The surface to be covered is a patch of helix, strand and loop where aromatic and aliphatic side chains lie beside several arginines. It belongs to the ribonuclease P protein component of a Chloroflexota bacterium, shown here perhaps as a single domain. This protein assists the RNA enzyme that trims precursor tRNAs. The binder is a nanobody, which meets the target mostly through its three CDR loops.

Target sequence: MKKELRIRKPLDFSHVYTNGRSWVNGLLVLKALHVDNSHESRFGFTVARRTGNTVVRNTVKRRLRESVRHTLVKDGWDMIFVARQKAAVVSYQELRDAVQSILSKANLLTIDRQEKT
Starting nanobody: QVKLEESGGGSVQTGGSLRLTCAASGRTFGIFVMGWFRQAPGKEREFVSGIDLIRNSTGYADSVKGRFTISRDNAKNTVDLQMNSLKPEDTAIYYCAAGDVDADTRSPKDMDYWGQGTQVTVSS

Backbone model:
Amino acid sequence: MKKELRIRKPLDFSHVYTNGRSWVNGLLVLKALHVDNSHESRFGFTVARRTGNTVVRNTVKRRLRESVRHTLVKDGWDMIFVARQKAAVVSYQELRDAVQSILSKANLLTIDRQEKT
Amino acid sequence: QVKLEESGGGSVQTGGSLRLTCAASGRTFGIFVMGWFRQAPGKEREFVSGIDLIRNSTGYADSVKGRFTISRDNAKNTVDLQMNSLKPEDTAIYYCAAGDVDADTRSPKDMDYWGQGTQVTVSS
Repeated sequence: MKKELRIRKPLDFSHVYTNGRSWVNGLLVLKALHVDNSHESRFGFTVARRTGNTVVRNTVKRRLRESVRHTLVKDGWDMIFVARQKAAVVSYQELRDAVQSILSKANLLTIDRQEKT
Repeated sequence: QVKLEESGGGSVQTGGSLRLTCAASGRTFGIFVMGWFRQAPGKEREFVSGIDLIRNSTGYADSVKGRFTISRDNAKNTVDLQMNSLKPEDTAIYYCAAGDVDADTRSPKDMDYWGQGTQVTVSS
């Protein structure tokens, strides 16, 4: 089981917001900045303030983090996922599908282990 | 805890220019839209211009389109409003506002944070 690496420093978040590219779907915003191909990717997670109270937002953030942890992504990037307001009222599977979709849009998915059987 | 501070207001004659600056400080990671609203005496607060910080798309009220330009400086967490060809009807208190990723930049009700305002006066 591989631990996800987290973006911790406010300056590193600012670099991604300032210099990164953005993608949007109905549930998420993704901001991503290429750092170095030899570097493990790092992840940040935020939730839109209008989503709800602290309990609701923390629950959404936890589900979002879990969804991303189970997704195979390219290395070399700092990626920030922002859950939009609607992410609080969808199923976990819908949230996982949205994570897959936005990463596919960004061309940040790695090769899946998809077998014909 | 986000704080918005406006600067650059003042008095000019008709046809003049002013540049307003809004500086955001504090935990700004939750800000995804910023904009300018104005309120003249006896009138409701109205949208002037806004910017979506994710897509870098901008919007303008019809009354200011072509005369005002909104821009951002990512390094300084500032949003500027360049106001050219000013008219007496542009006289108002100008407020900076900010909202989350789902906020409508044109809607004051969607904005979570407001500055204290800066006076702009355009004389004949």

Residues are numbered sequentially along each chain. The structures are computer predictions, and every effect described is a score computed on the predicted interface, not a laboratory measurement.

In the starting model, the binder's Phe29 and Phe32 (CDR1) lie against the target's Phe13, Tyr17 and Val82. Ile54 and Arg55 (CDR2) cover Val29 and Val24. In CDR3, Asp100, Asp102 and Asp110 face Arg50 and Arg84, Val101 touches Val29 and Arg84, and Tyr113 hydrogen-bonds to Arg49. This design is the first incumbent. Each variant is compared with the incumbent of the moment and replaces it only if predicted to be better.

Variant 1: D100I

Problem: I am working through a panel of designs and would appreciate your view. Does D100I, in CDR3, make the binder stick better to the target?

Solution: No, it is predicted to make binding worse, so the incumbent stays. Asp100 forms a salt bridge with the target's Arg50 and hydrogen-bonds to the backbone of Arg49 and Arg50. Ile100 only rests on Ala48 and Arg49. Probably a greasy side chain cannot replace the lost charge pairing.

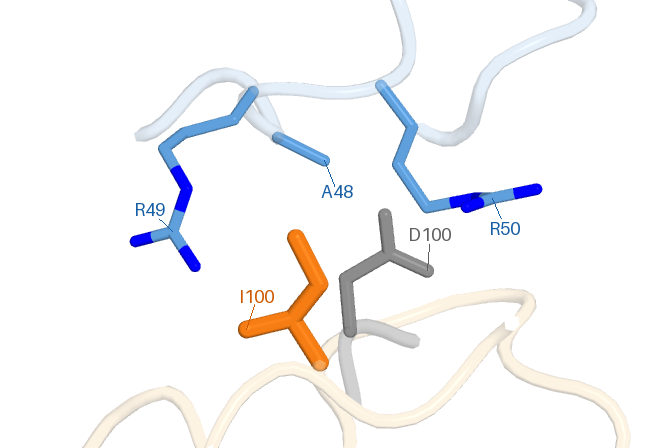
D100I beside the target's Ala48, Arg49 and Arg50, with the old side chain in gray, the new one in orange and target residues in blue. The close-ups each come from a single predicted structure, whose polar contacts are dashed; a bond that most other predictions lack is treated as absent in the text.

Variant 2: D102S

Problem: Would D102S, also in CDR3, hurt how this binder sticks to the target?

Solution: Yes, it is predicted to hurt badly, and the incumbent stays. Asp102 pairs with the target's Arg84 and hydrogen-bonds to the backbone of Gln85. The model finds no reliable placement for Ser102. Serine is polar but uncharged, so the missing charge is a likely cause.

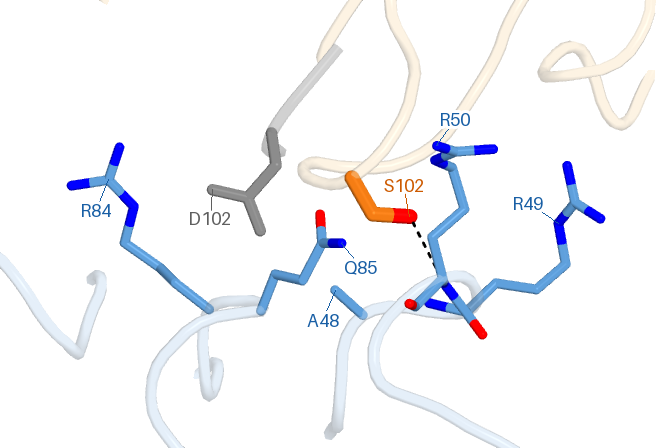
D102S, with the target's Ala48, Arg49, Arg50, Arg84 and Gln85.

Variant 3: D102L

Problem: Can D102L be regarded as beneficial for engagement of the target?

Solution: No, it is predicted to be strongly detrimental, and the incumbent stays. The same contacts with Arg84 and Gln85 are at stake, and Leu102 has no dependable modelled position either. Leucine is bulkier than serine but equally uncharged, which again suggests that the charge matters here.

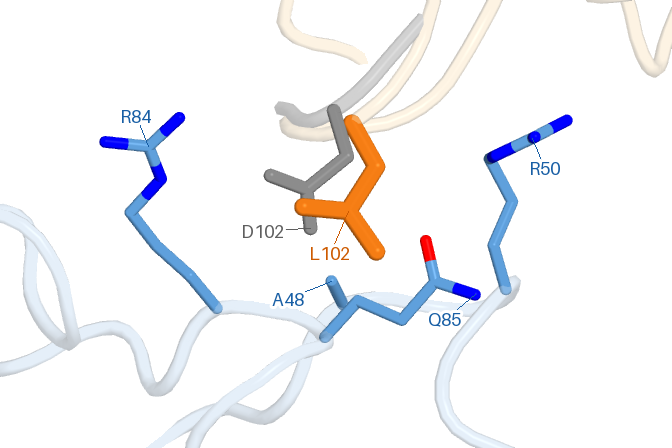
D102L laid onto the earlier design's pose, with the target's Ala48, Arg50, Arg84 and Gln85.

Variant 4: F29W

Problem: Could you kindly advise me whether F29W, in CDR1, weakens or strengthens the grip of this binder on the target?

Solution: It is predicted to strengthen it, and F29W becomes part of the incumbent. Phe29 lies against the target's Phe13 and Tyr17. Trp29 keeps both and adds Pro10, plausibly because its larger aromatic ring system covers more of the helix.

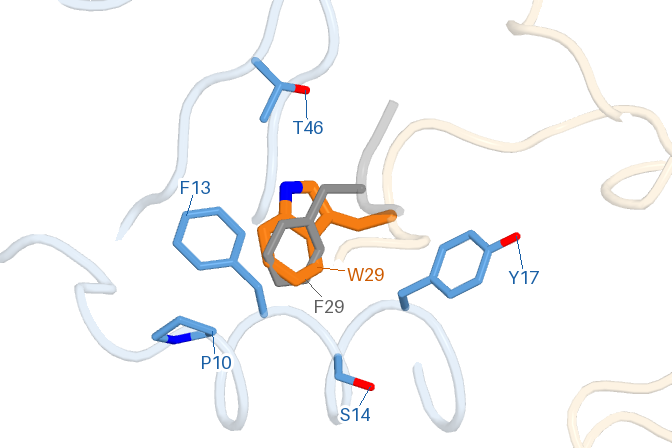
F29W, with the target's Pro10, Phe13, Ser14, Tyr17 and Thr46.

Variant 5: D110I

Problem: Is D110I, in CDR3, a gain-of-affinity substitution?

Solution: No, affinity is predicted to fall sharply, and the incumbent stays. Asp110 has a salt bridge with the target's Arg50, while Ile110 offers only a backbone hydrogen bond to it. Asp112 picks up a salt bridge with Arg50, but the score does not recover. Losing the charge at 110 is the likely problem.

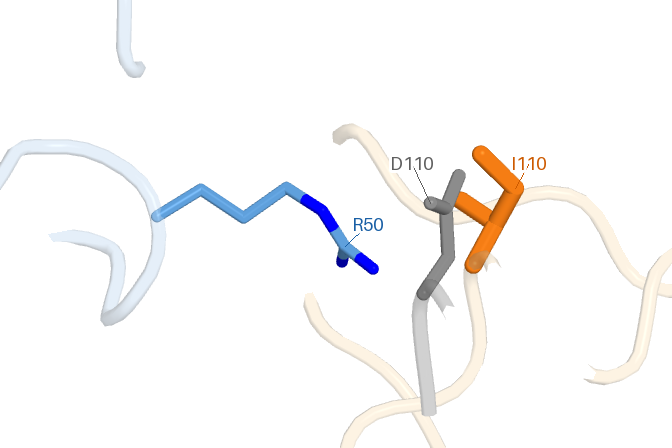
D110I, with the target's Arg50.

Variant 6: W29M, D102Y and D112W

Problem: Is the variant carrying W29M, D102Y and D112W together a stronger binder?

Solution: No, it is predicted to be a far weaker binder, and the incumbent stays. Trp29 gives up Pro10, Phe13 and Tyr17, Asp102 gives up Arg84 and Gln85, and Asp112 leaves Arg49. None of the three new side chains is placed with confidence. The loss cannot be divided among the edits, though removing two acids near arginines probably contributes.

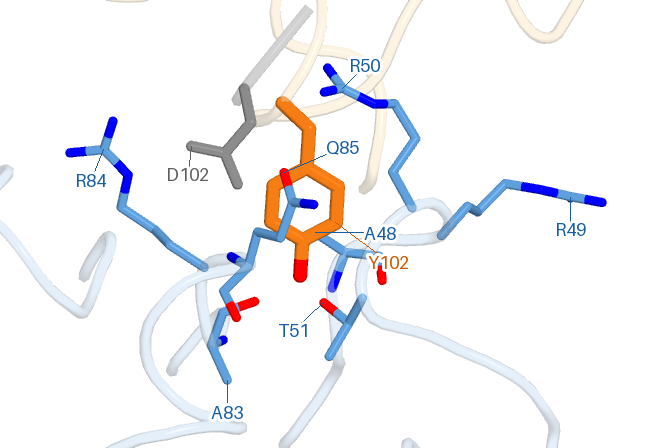
D102Y laid onto the earlier design's pose, with the target's Ala48, Arg49, Arg50, Thr51, Ala83, Arg84 and Gln85.

Variant 7: T28I

Problem: Next in the panel is T28I, in CDR1. Does it make the binder stick better to the target?

Solution: Yes, it is predicted to improve binding, and T28I joins the incumbent. Thr28 only grazes the target's Tyr17, whereas Ile28 sits firmly against it. Isoleucine is the more hydrophobic of the two, which probably suits an aromatic neighbor. The binder's framework Asn77 also gains a hydrogen bond to Thr18.

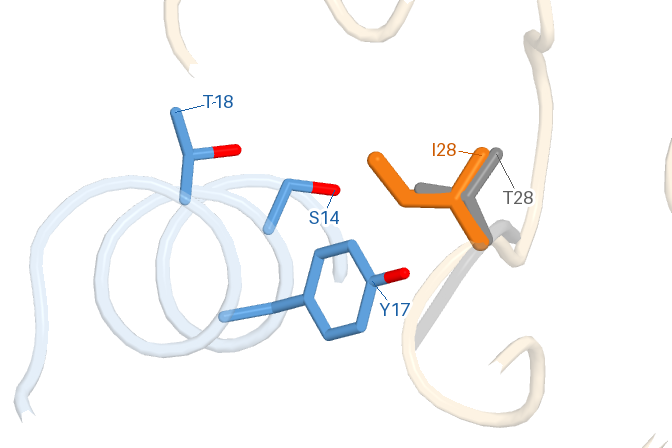
T28I, with the target's Ser14, Tyr17 and Thr18.

Variant 8: I28M

Problem: Would I28M hurt how this binder sticks to the target?

Solution: Yes, it is predicted to hurt, and the incumbent stays. Met28 still covers the target's Tyr17 and even adds a backbone hydrogen bond to it. Asn77, however, loses its bond to Thr18. The contacts give no clear reason for the drop.

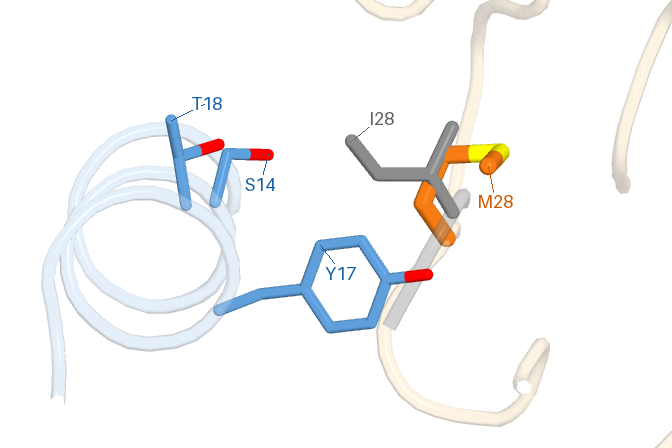
I28M, with the target's Ser14, Tyr17 and Thr18.

Variant 9: V101P

Problem: Can V101P, in CDR3, be regarded as beneficial for engagement of the target?

Solution: No, it is predicted to be inconsequential, and the incumbent stays. Val101 touches the target's Val29 and Arg84, and Pro101 keeps only Val29. Both side chains are small and nonpolar, so a similar result is reasonable.

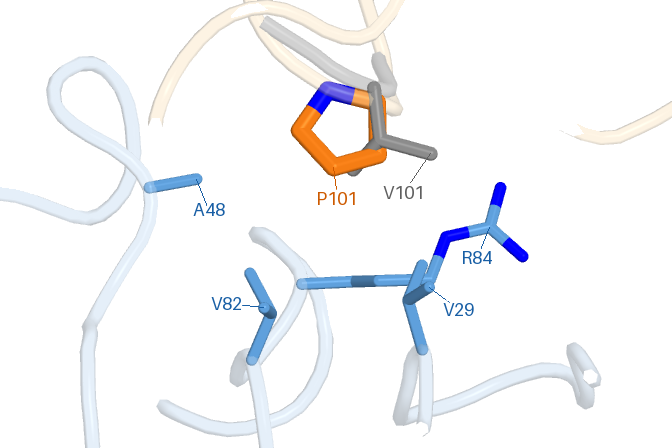
V101P, with the target's Val29, Ala48, Val82 and Arg84.

Variant 10: A103E

Problem: Could you kindly advise me whether A103E, in CDR3, weakens or strengthens the grip of this binder on the target?

Solution: It is predicted to weaken it greatly, and the incumbent stays. Ala103 merely brushes the target's Arg50, and Glu103 merely brushes Arg84, with no salt bridge. Meanwhile Asp102 loses its hydrogen bonds to Arg50 and the Gln85 backbone, and Val101 leaves Val29. The larger side chain may disturb its neighbors.

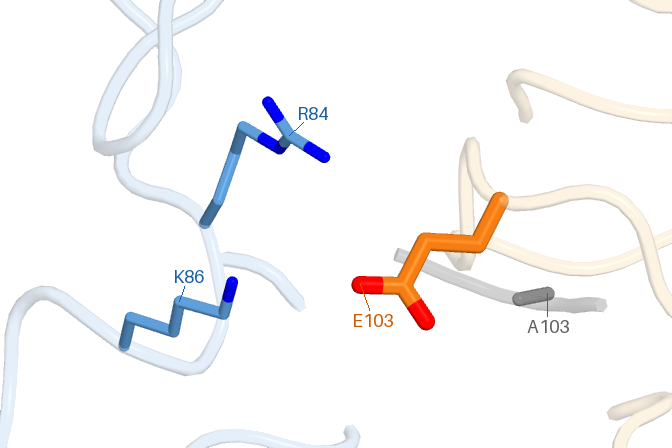
A103E, with the old binder laid onto the new pose and the target's Arg84 and Lys86.

Variant 11: L53Y

Problem: Is L53Y, in CDR2, a gain-of-affinity substitution?

Solution: No, affinity is predicted to be about unchanged, and the incumbent stays. Leu53 hardly meets the target's Tyr17. Tyr53 makes fuller contact with it, and Trp29 reaches Thr46, yet the score hardly responds. The contacts do not explain why.

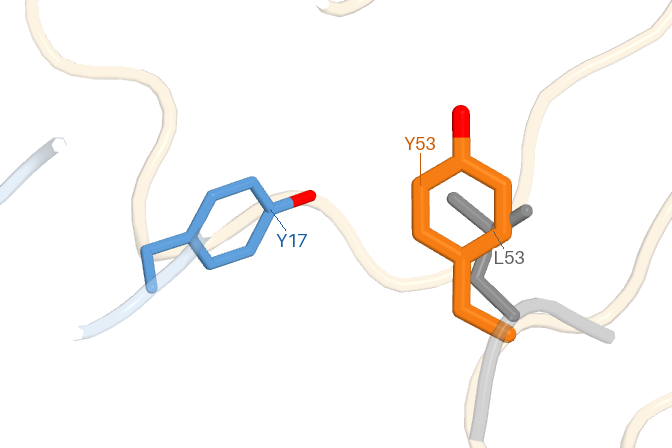
L53Y, with the target's Tyr17.

Variant 12: I28T, W29F and A103S

Problem: Is the variant carrying I28T, W29F and A103S a stronger binder?

Solution: No, it is predicted to be much weaker, and the incumbent stays. Thr28 has no lasting contact, and Phe29 gives up the target's Pro10 and Phe13 while keeping Tyr17 and gaining Thr46. Ser103 grazes Arg50 just as Ala103 does. The reduced hydrophobic cover from CDR1 is a plausible cause, but the edits arrive together.

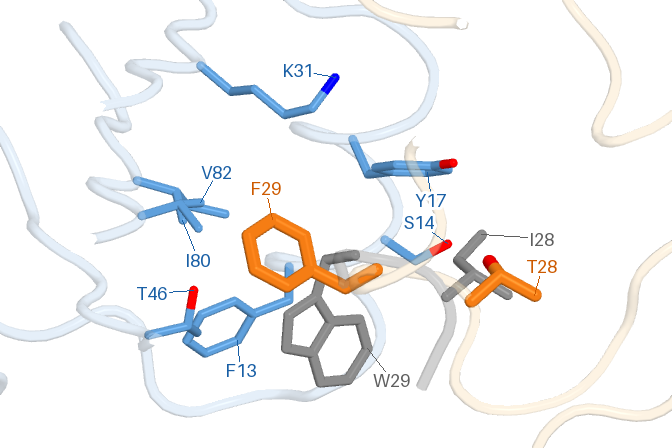
W29F and I28T, with the target's Phe13, Ser14, Tyr17, Lys31, Thr46, Ile80 and Val82.

Variant 13: L53Y, V101P and M111Y

Problem: Here three edits arrive at once: L53Y, V101P and M111Y. Do they make the binder stick better to the target?

Solution: Yes, together they are predicted to improve binding, and all three enter the incumbent. Pro101 touches the target's Val29 and Val82, Trp29 gains Thr46, and Phe32 gains Tyr17. Tyr53 barely meets Tyr17, and Tyr111 has no steady contact. L53Y and V101P are each neutral alone, and M111Y is never tested alone, so the source of the gain stays open.

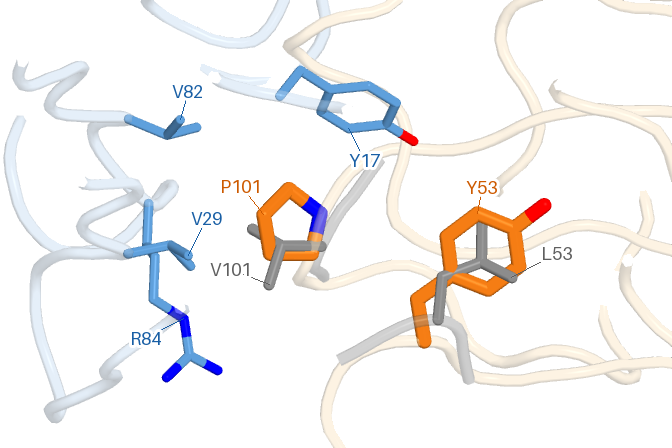
V101P and L53Y, with the target's Tyr17, Val29, Val82 and Arg84.

Variant 14: D100N

Problem: Would D100N hurt how this binder sticks to the target?

Solution: Yes, it is predicted to hurt, and the incumbent stays. Asn100 still rests on the target's Ala48 but loses the salt bridge with Arg50. Asp110 loses its own salt bridge with Arg50 too, although Asp112 gains one. Asparagine is close to aspartate in size, so the missing charge is the likely reason.

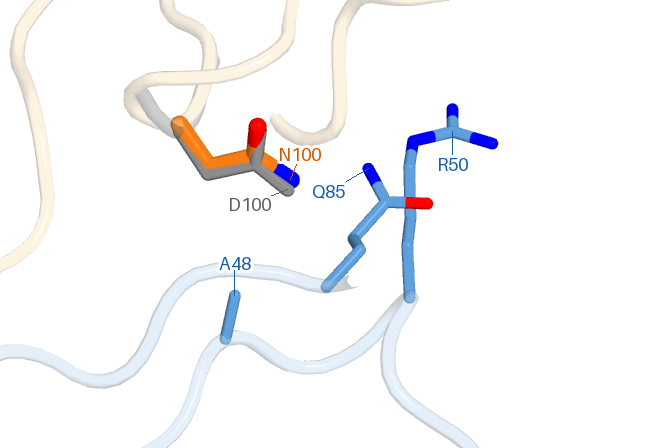
D100N, with the target's Ala48, Arg50 and Gln85.

Variant 15: F32V, P101D and D102L

Problem: Can F32V, P101D and D102L, taken together, be regarded as beneficial for engagement of the target?

Solution: No, they are predicted to be strongly detrimental, and the incumbent stays. Val32 keeps the target's Val29 but drops Tyr17, Lys31 and Val82. Asp101 takes over the salt bridge with Arg84 and the bond to the Gln85 backbone, while Leu102 moves to Val24. Asp100 also loses Arg50. The smaller side chain at 32 may contribute, but no single edit can be blamed.

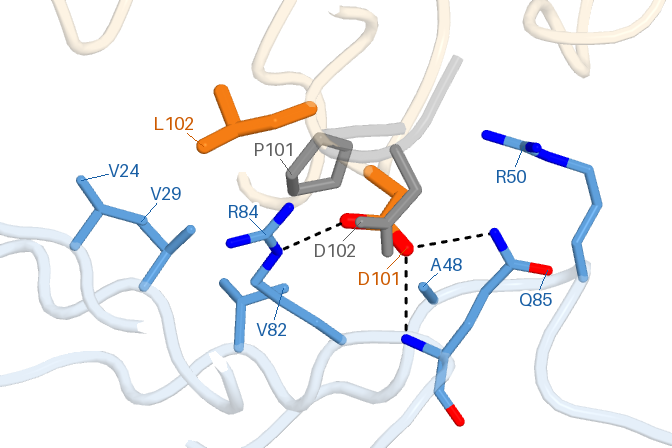
P101D and D102L, with the target's Val24, Val29, Ala48, Arg50, Val82, Arg84 and Gln85.

Variant 16: Y53D, D100E and Y113L

Problem: Could you kindly advise me whether Y53D, D100E and Y113L together weaken or strengthen the grip of this binder on the target?

Solution: They are predicted to weaken it greatly, and the incumbent stays. Glu100 hydrogen-bonds to the backbone of the target's Arg49 and Arg50 but lacks the salt bridge with Arg50. Leu113 loses Tyr113's contact with Arg49, and Asp53 touches nothing steadily. Losing the aromatic ring at 113 may matter, but the edits are not separated.

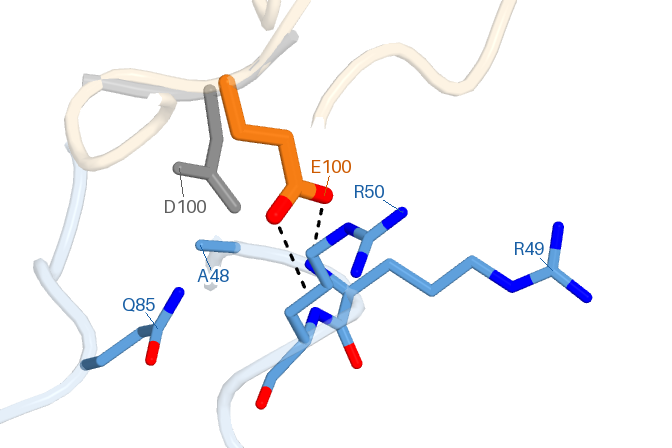
D100E, with the target's Ala48, Arg49, Arg50 and Gln85.

Variant 17: I31M

Problem: Is I31M, in CDR1, a gain-of-affinity substitution?

Solution: No, it is predicted to reduce affinity, and the incumbent stays. Met31 keeps Ile31's backbone hydrogen bond to the target's Tyr17, so the local contact does not explain the loss. Elsewhere, Asp100 loses its salt bridge with Arg50 and Pro101 leaves Val82, which may account for it.

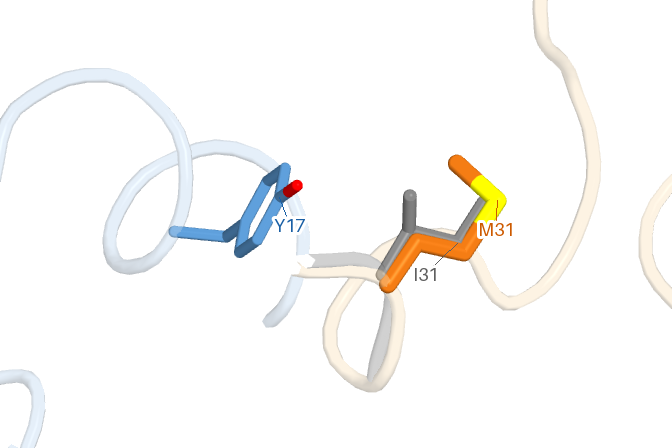
I31M, with the target's Tyr17.

What this target wants from a binder

The overall best is the incumbent left standing, which carries T28I, F29W, L53Y, V101P and M111Y. It is predicted to bind far better than the starting design.

Final nanobody: QVKLEESGGGSVQTGGSLRLTCAASGRIWGIFVMGWFRQAPGKEREFVSGIDYIRNSTGYADSVKGRFTISRDNAKNTVDLQMNSLKPEDTAIYYCAAGDPDADTRSPKDYDYWGQGTQVTVSS

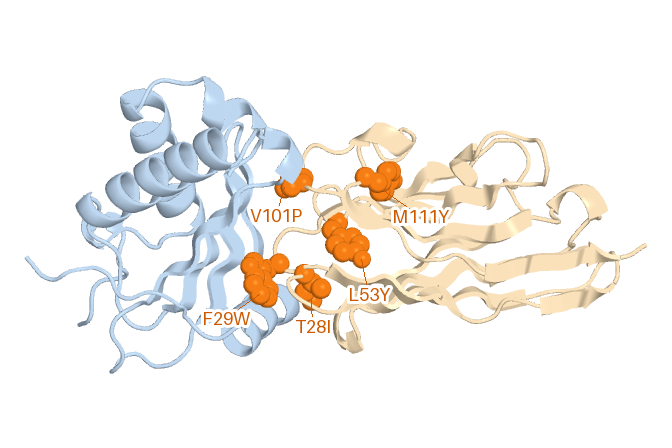
The whole final complex, with the target in pale blue, the binder in pale orange and the side chains that differ from the start as orange spheres.

The predictions favor a hydrophobic CDR1 against the target's Pro10, Phe13 and Tyr17. Position 29 wants a large aromatic, with Trp ahead of Phe. Position 28 prefers Ile to Thr or Met, and position 31 prefers Ile to Met. Phe32, which spans Tyr17, Val29, Lys31 and Val82, looks worth keeping, though it is changed only in company.

Opposite Arg50 and Arg84, the predictions favor acids in CDR3. Asp102 and Asp110 are the most sensitive: every uncharged replacement tested alone there costs a great deal. Asp100 also resists neutral replacements, at a smaller cost, while Glu100 is tried only alongside other edits. More acid is not automatically better, since Glu103 is strongly unfavorable. A small residue at 103 is the safer choice.

Positions 53 and 101 are more tolerant: Leu or Tyr at 53, and Val or Pro at 101, score alike when exchanged alone. Tyr113, beside Arg49, is best kept until it is tested separately, and the value of Tyr111 is unresolved. Above all, avoid trading the arginine-facing aspartates for neutral side chains or shrinking the aromatic cover of CDR1.